Editing a Minibinder Against a Methanosarcina Flavodoxin Domain

The surface this binder covers is a largely nonpolar stretch of helix and the loops beside it, on a flavodoxin domain-containing protein from Methanosarcina. The binder is a helical miniprotein of 65 residues.

Target sequence: MKKIKDLDIAIIAPSHGPIYKNPQRILEPYAKWTTGKTENKALIVYVSMWGSTKIMVRTIAETLLKEGIDVRIYDLEVANTGDIARELVDSRAVILGTPTVLAGMHPLALYGTYLVKALKPPAKYGVILGSFGWGGGALKQAGEILVPSKMEIVGTLQVKGKPREEDLNKVEEIGLELARKMKL

Starting binder: SAGEIWLAQLRAMVRRMMRQGMSVDALIEIVRGMMELPGIAPENQPALRQQLRELEELQARIRAQ

Predicted complex (target, then binder):
Amino acid sequence: MKKIKDLDIAIIAPSHGPIYKNPQRILEPYAKWTTGKTENKALIVYVSMWGSTKIMVRTIAETLLKEGIDVRIYDLEVANTGDIARELVDSRAVILGTPTVLAGMHPLALYGTYLVKALKPPAKYGVILGSFGWGGGALKQAGEILVPSKMEIVGTLQVKGKPREEDLNKVEEIGLELARKMKL
Amino acid sequence: SAGEIWLAQLRAMVRRMMRQGMSVDALIEIVRGMMELPGIAPENQPALRQQLRELEELQARIRAQ
């Protein structure tokens, strides 16, 4: 299993600029992880191929915001790894959204889940939201990857195709339960 | 097919990370880490191995310069 220091050297830099070749300076944002302190913040990272995952992400984000939780949302199609790593430093919850592609997570979501596992953030709670067209498998895969992280998985939901009203009600319920736990 | 889609999206991810300045050495470590993840679907391993081989070949060319 890769240590956070090794991964930070490898992941964060544009190729241009000496600051990104200095691993000690890259590691400074991660110092909070030794204390385990978290802020009242939820980090959402997601991939959405046809909109289904994005709808669920929007729903849980709105629920959490209404409950007074700071919410940070990153689309893995465009997000910078360094920004995600910085958010992981003090987020109390991590929410992963992914479609199922070839019996598992989209490659970008698999990478996002790998980051959470490899960086060993202080986050206490997790949520997994998935979509599928034919066969589901992303939630099982993400859950198995995250078991060593010791996060409590507060809820999971997998929907076929576009979320219906009842699916979004379940997403809201997961968001409310997550917010309740984060306030403890 | 779903396999071709998965590989194409993996390649696009790797290419984007290189454009954002991630080194070939870093990408090798990331792809190896992803291959070692518990619960990874066996169907995903051929694409990951192919990407790893391509990155290792690129690494060798860079180091030979």

At the outset, the binder's first helix lies across target Val101 to Tyr111, while its second helix and the following loop reach target Tyr114, Lys117 and Ile145. Each variant is compared with the parent sequence, meaning the best design so far. All structures and changes in binding described here are computed, not measured.

1. True or false: Leu10→Tyr + Ser23→Thr would boost the binder's affinity for the target. Prediction: False; affinity drops sharply. In the parent sequence, Leu10 in the first helix rests against target Pro107, and Ser23, in a loop, has no lasting contact. The variant cannot be placed reliably on the target. A bulky, polar-tipped tyrosine may crowd the space beside Pro107, but the two edits cannot be judged separately.

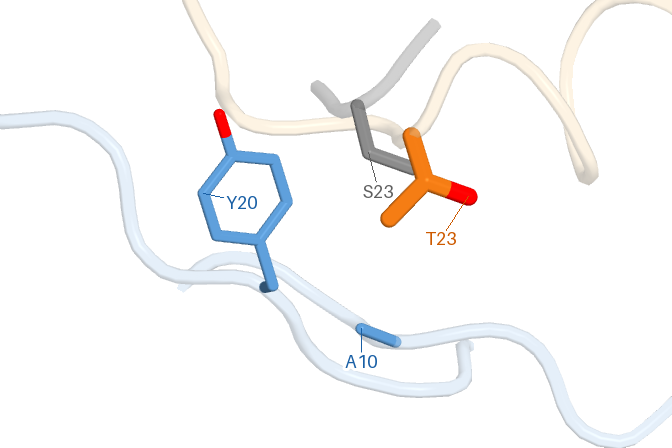
Ser23→Thr near target Ala10 and Tyr20, with the old side chain in gray, the new one in orange and target residues in blue. The close-ups each come from a single predicted structure, whose polar contacts are dashed; the discussion ignores those that don't recur across predictions.

2. What does Met13→Val do to binding? Prediction: It weakens binding. Met13, in the first helix, lies against target Leu108 and Tyr111. Valine keeps both and adds Pro107, while binder Gln9 stops nestling against target His106. New contacts elsewhere do not make up the difference. A short, branched side chain probably fills this spot less well than flexible methionine, and valine is also less at home in a helix.

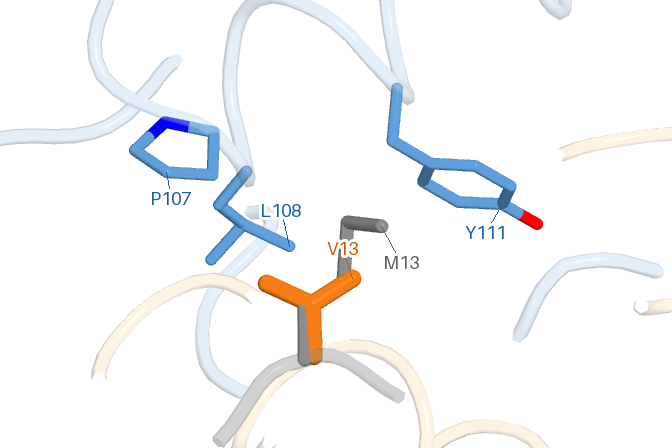
Met13→Val with target Pro107, Leu108 and Tyr111.

3. What happens to binding if we go with Gly3→Ser + Gln9→Phe? Prediction: Binding gets weaker. Binder position 3 only grazes target Leu102 with either residue. Gln9, also in the first helix, hydrogen-bonds to target His106 and lies against it and Pro107. Phenylalanine gives up that bond while spreading onto target Met49 and Val101. The wider nonpolar contact brings no net benefit, though the serine may share the blame.

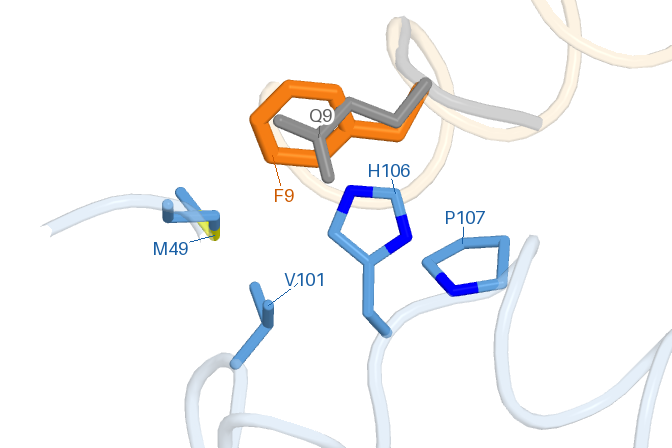
Gln9→Phe with target Met49, Val101, His106 and Pro107.

4. Does Gln9→Tyr leave binding intact? Prediction: No, it impairs binding. Tyrosine stays against target His106 and Pro107 and reaches Met49, but it does not keep the hydrogen bond to His106. Since this edit stands alone, it gives firmer grounds for inferring that a large aromatic ring suits binder position 9 poorly.

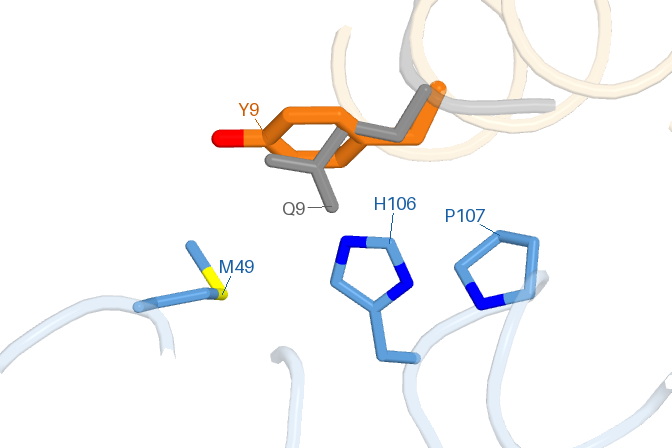
Gln9→Tyr with target Met49, His106 and Pro107.

5. How would you classify the effect of Asn44→Asp on affinity: enhancing, neutral or detrimental? Prediction: Detrimental. Asn44, in the binder's third helix, brushes target Val101, Leu102 and Gln141; aspartate brushes only the last two. Such light contacts explain little. One possibility is that a negative charge, with no amide to donate hydrogen bonds, sits badly near the backbone carbonyls of this target loop.

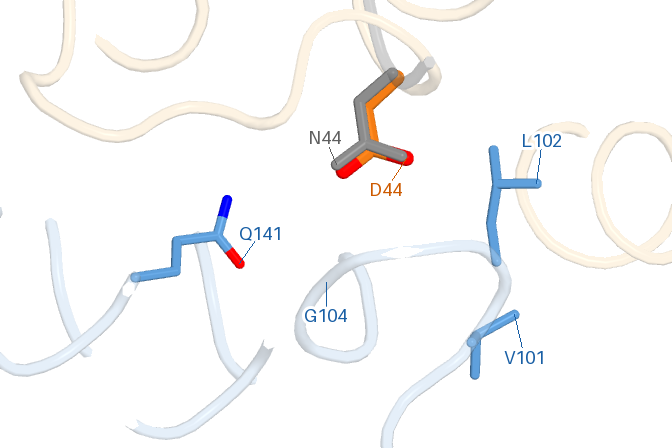
Asn44→Asp with target Val101, Leu102, Gly104 and Gln141.

6. True or false: Leu10→Gln + Met17→Leu would raise affinity. Prediction: False; affinity falls a long way. These first-helix residues normally meet target Pro107 and Tyr111, respectively, and the variant has no dependable binding position. Glutamine brings a polar amide to a nonpolar contact, and leucine shortens the reach toward Tyr111. Either could be responsible.

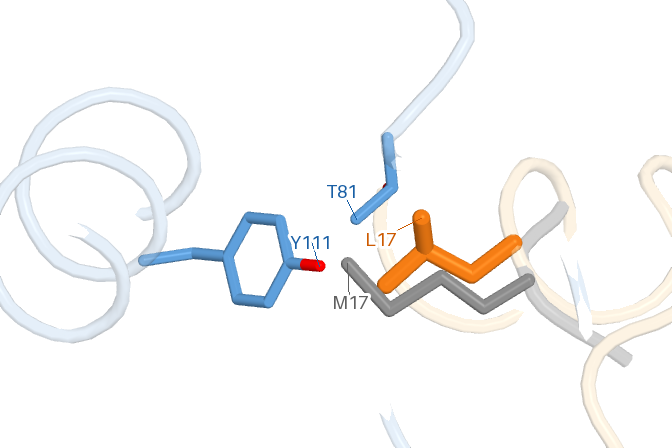
Met17→Leu with target Thr81 and Tyr111.

7. What does Leu37→Trp do to binding? Prediction: It weakens binding greatly. From the loop after the binder's second helix, Leu37 tucks among target Leu110, Tyr114, Lys117 and Ile145. With tryptophan there, no trustworthy complex emerges. The site seems closely matched to leucine's shape and unable to take a broad double ring.

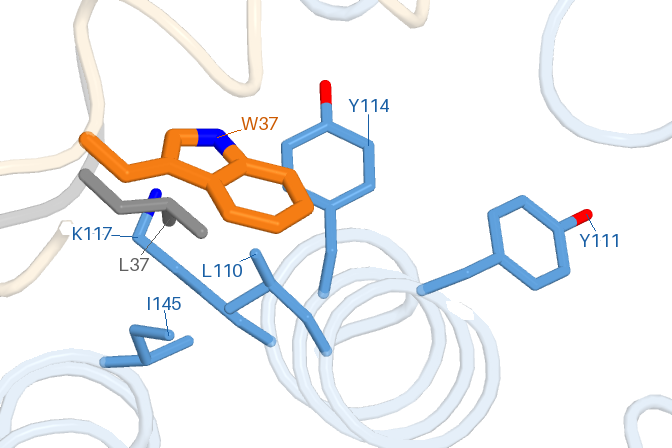
Leu37→Trp with target Leu110, Tyr111, Tyr114, Lys117 and Ile145.

8. What happens to binding if we go with Gln9→Pro + Asp25→Ser? Prediction: It improves. Proline loses the hydrogen bond to target His106 but still sits against His106 and Pro107, so that bond appears dispensable. Binder position 25, in the second helix, has no regular contact before or after. Elsewhere, binder Arg16 gains target Val78 and binder Pro38 gains Glu144 and Ile145, while binder Glu43 leaves Leu102. A compact ring may fit position 9 better than the aromatics do, although neither edit can claim the gain alone. Both enter the parent sequence.

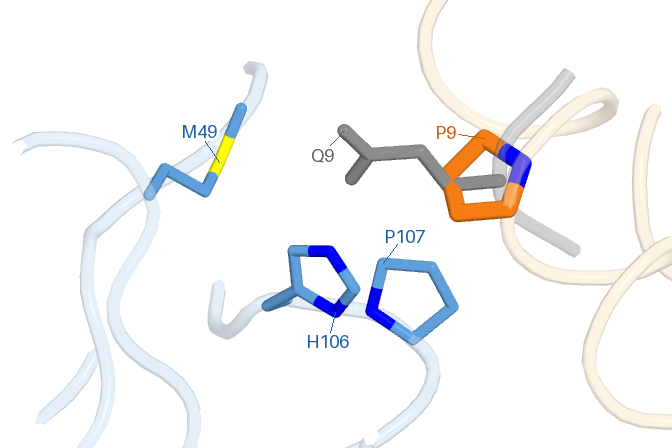
Gln9→Pro with target Met49, His106 and Pro107.

9. Does Glu36→Asp + Pro46→Ala leave binding intact? Prediction: Yes, and it improves it. Neither binder position, 36 in the second helix or 46 in the third, touches the target consistently with the old or new residue, so contacts do not explain the result. Alanine generally favors helices more than proline does, and an effect on the binder's own fold is possible. Both edits are carried forward.

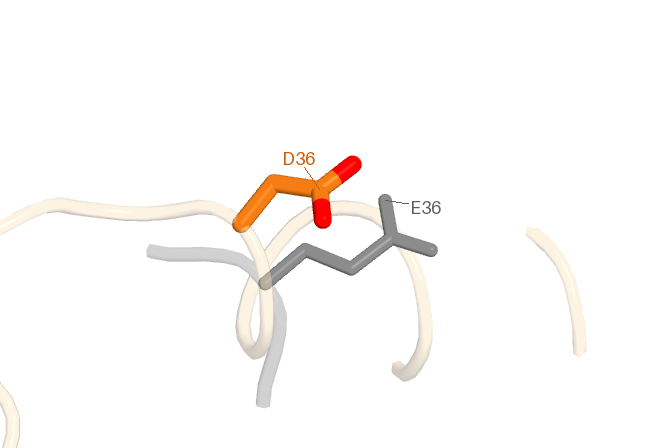
Glu36→Asp, with no target residue near enough to be drawn.

10. Is Gln20→Asn enhancing, neutral or detrimental for affinity? Prediction: Neutral. At the end of the binder's first helix, Gln20 skims target Ala79, Asn80 and Thr81. With the shorter amide the binder shifts, and Asn20 skims target Pro14 instead. Binder Pro9 and Leu10 gain target Leu108, and binder Met17 gains Thr81, but binder Arg16 loses its hydrogen bonds to the backbone of Leu76 and Ala79. Gains and losses seem to cancel, and the parent sequence keeps Gln20.

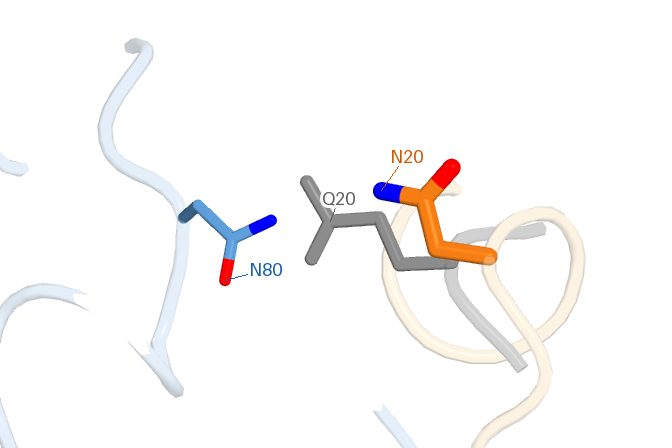
Gln20→Asn with target Asn80, the old binder overlaid on the new pose.

11. True or false: Glu29→Tyr + Met34→Glu would increase affinity. Prediction: False; affinity goes down steeply. Both sit in the binder's second helix, where Glu29 now only grazes target Leu27 and Tyr114, whereas Met34 nestles against Leu110, Tyr111 and Tyr114. The variant finds no convincing placement. Pushing a charge into that hydrophobic cluster is the likelier cause, though the tyrosine's part is unknown.

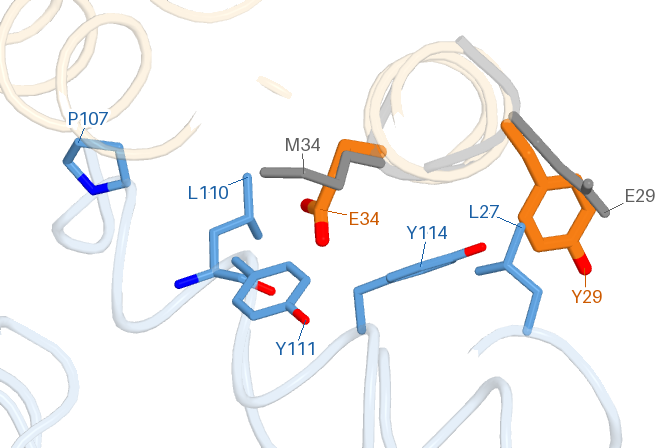
Met34→Glu + Glu29→Tyr overlaid on the parent's pose, with target Leu27, Pro107, Leu110, Tyr111 and Tyr114.

12. What does Ala2→Met + Leu37→Arg do to binding? Prediction: It weakens binding severely. Ala2, at the start of the binder's first helix, touches target Leu102, and Leu37 fills its site among Leu110, Tyr114, Lys117 and Ile145. How the variant would sit is uncertain. Arginine would bring a long, positive side chain into mostly nonpolar surroundings beside Lys117, a plausible mismatch, but the methionine may contribute too.

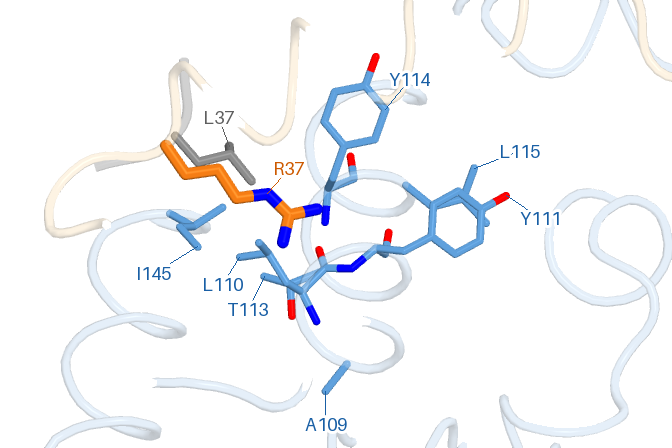
Leu37→Arg overlaid on the parent's pose, with target Ala109, Leu110, Tyr111, Thr113, Tyr114, Leu115 and Ile145.

13. What happens to binding if we go with Gln20→Tyr + Leu37→Ile? Prediction: Binding gets much weaker. No well-defined complex remains to compare with Gln20's light touch on target Ala79 to Thr81, or with Leu37's close fit. Isoleucine matches leucine in size and oiliness but branches nearer the backbone, so shape may matter at position 37. The added bulk at position 20 could also be the cause.

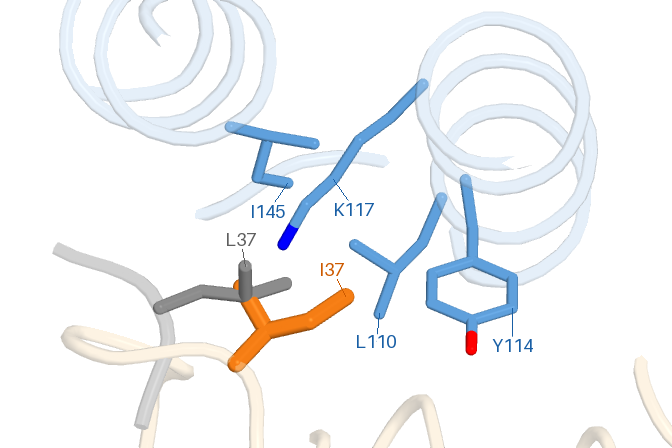
Leu37→Ile with target Leu110, Tyr114, Lys117 and Ile145.

14. Does Leu37→Tyr leave binding intact? Prediction: No, it impairs binding badly. Leucine's contacts with target Leu110, Tyr114, Lys117 and Ile145 give way to an arrangement too uncertain to read. Like tryptophan, tyrosine does this without a second edit, which supports the inference that the site needs leucine's compact, forked shape.

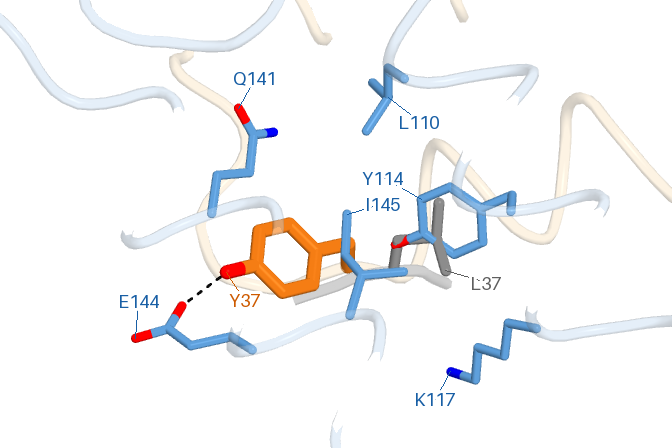
Leu37→Tyr with target Leu110, Tyr114, Lys117, Gln141, Glu144 and Ile145.

15. Should Ala41→Pro be classed as enhancing, neutral or detrimental for affinity? Prediction: Enhancing. In the current parent sequence, Ala41, in the loop before the third helix, has no lasting target contact. Proline settles against target Ala103 and Gly104. Binder Asn44 gains hydrogen bonds to the backbone of target Val101 and Leu102, and binder Ala26 meets target Pro23, although binder Gly39 loses its backbone bond to Gln141. Proline probably stiffens the loop in a shape that lines up Asn44. The edit joins the parent sequence.

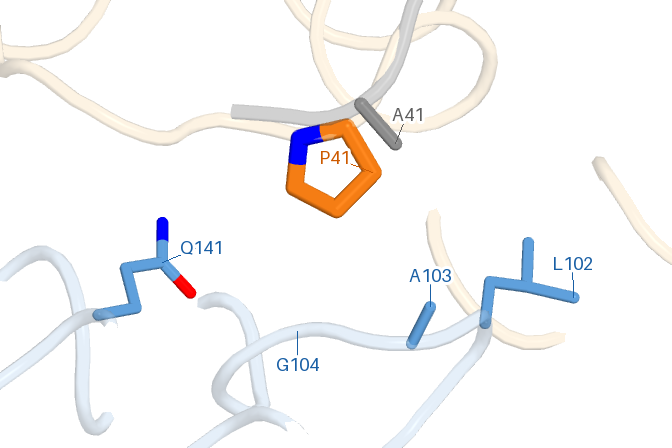
Ala41→Pro with target Leu102, Ala103, Gly104 and Gln141.

16. True or false: Met17→Val + Ile30→Gln would boost affinity. Prediction: False; affinity declines markedly. Binder Met17 meets target Tyr111 from the first helix, and Ile30 meets Tyr111 and Tyr114 from the second. The variant has no reliable docked position. Shortening one side chain and making the other polar probably strips nonpolar cover from these rings, though the blame cannot be divided.

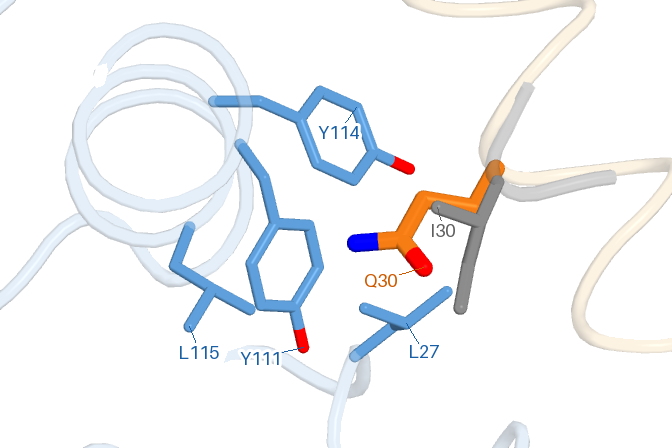
Ile30→Gln overlaid on the parent's pose, with target Leu27, Tyr111, Tyr114 and Leu115.

The best design overall is variant 15, carrying Gln9→Pro + Asp25→Ser + Glu36→Asp + Ala41→Pro + Pro46→Ala. It is predicted to bind far better than the starting binder, and its interface is modelled with confidence.

Final binder: SAGEIWLAPLRAMVRRMMRQGMSVSALIEIVRGMMDLPGIPPENQAALRQQLRELEELQARIRAQ

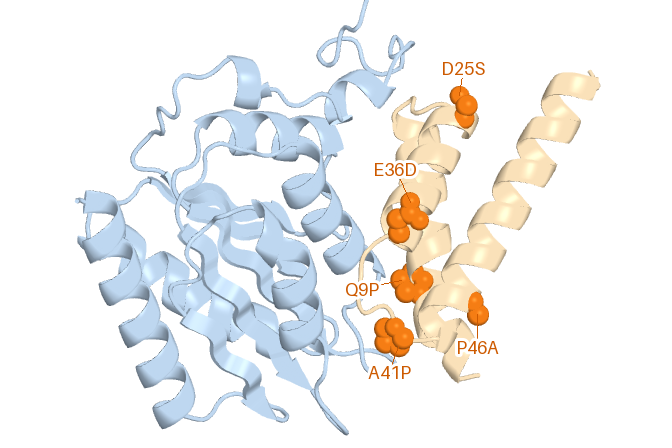
The whole final complex, with the target in pale blue, the binder in pale orange and side chains that differ from the start as orange spheres.

What does this target want from a binder? The predictions favor well-fitted nonpolar side chains along the target helix from Pro107 to Lys117: binder Leu10 at Pro107, Met13 at Leu108 and Tyr111, Met17, Ile30 and Met34 around the tyrosines, and above all leucine at position 37. Binder Trp6 covers target Val101, Pro107 and Leu110 and hydrogen-bonds to the backbone of Met105, while binder Arg16 bonds to the backbone of Leu76, Glu77 and Ala79; neither was varied. Facing the target loop from Val101 to Gly104, the predictions favor proline at binder position 41 and a neutral amide at 44. Compact proline also appears to suit position 9, though it came with another edit.

They disfavor aromatic rings at binder positions 9 and 37, valine at 13 and aspartate at 44. On the less certain evidence of paired edits, it also seems best to avoid polar or charged residues at 10, 30, 34 and 37, and shorter side chains at 17.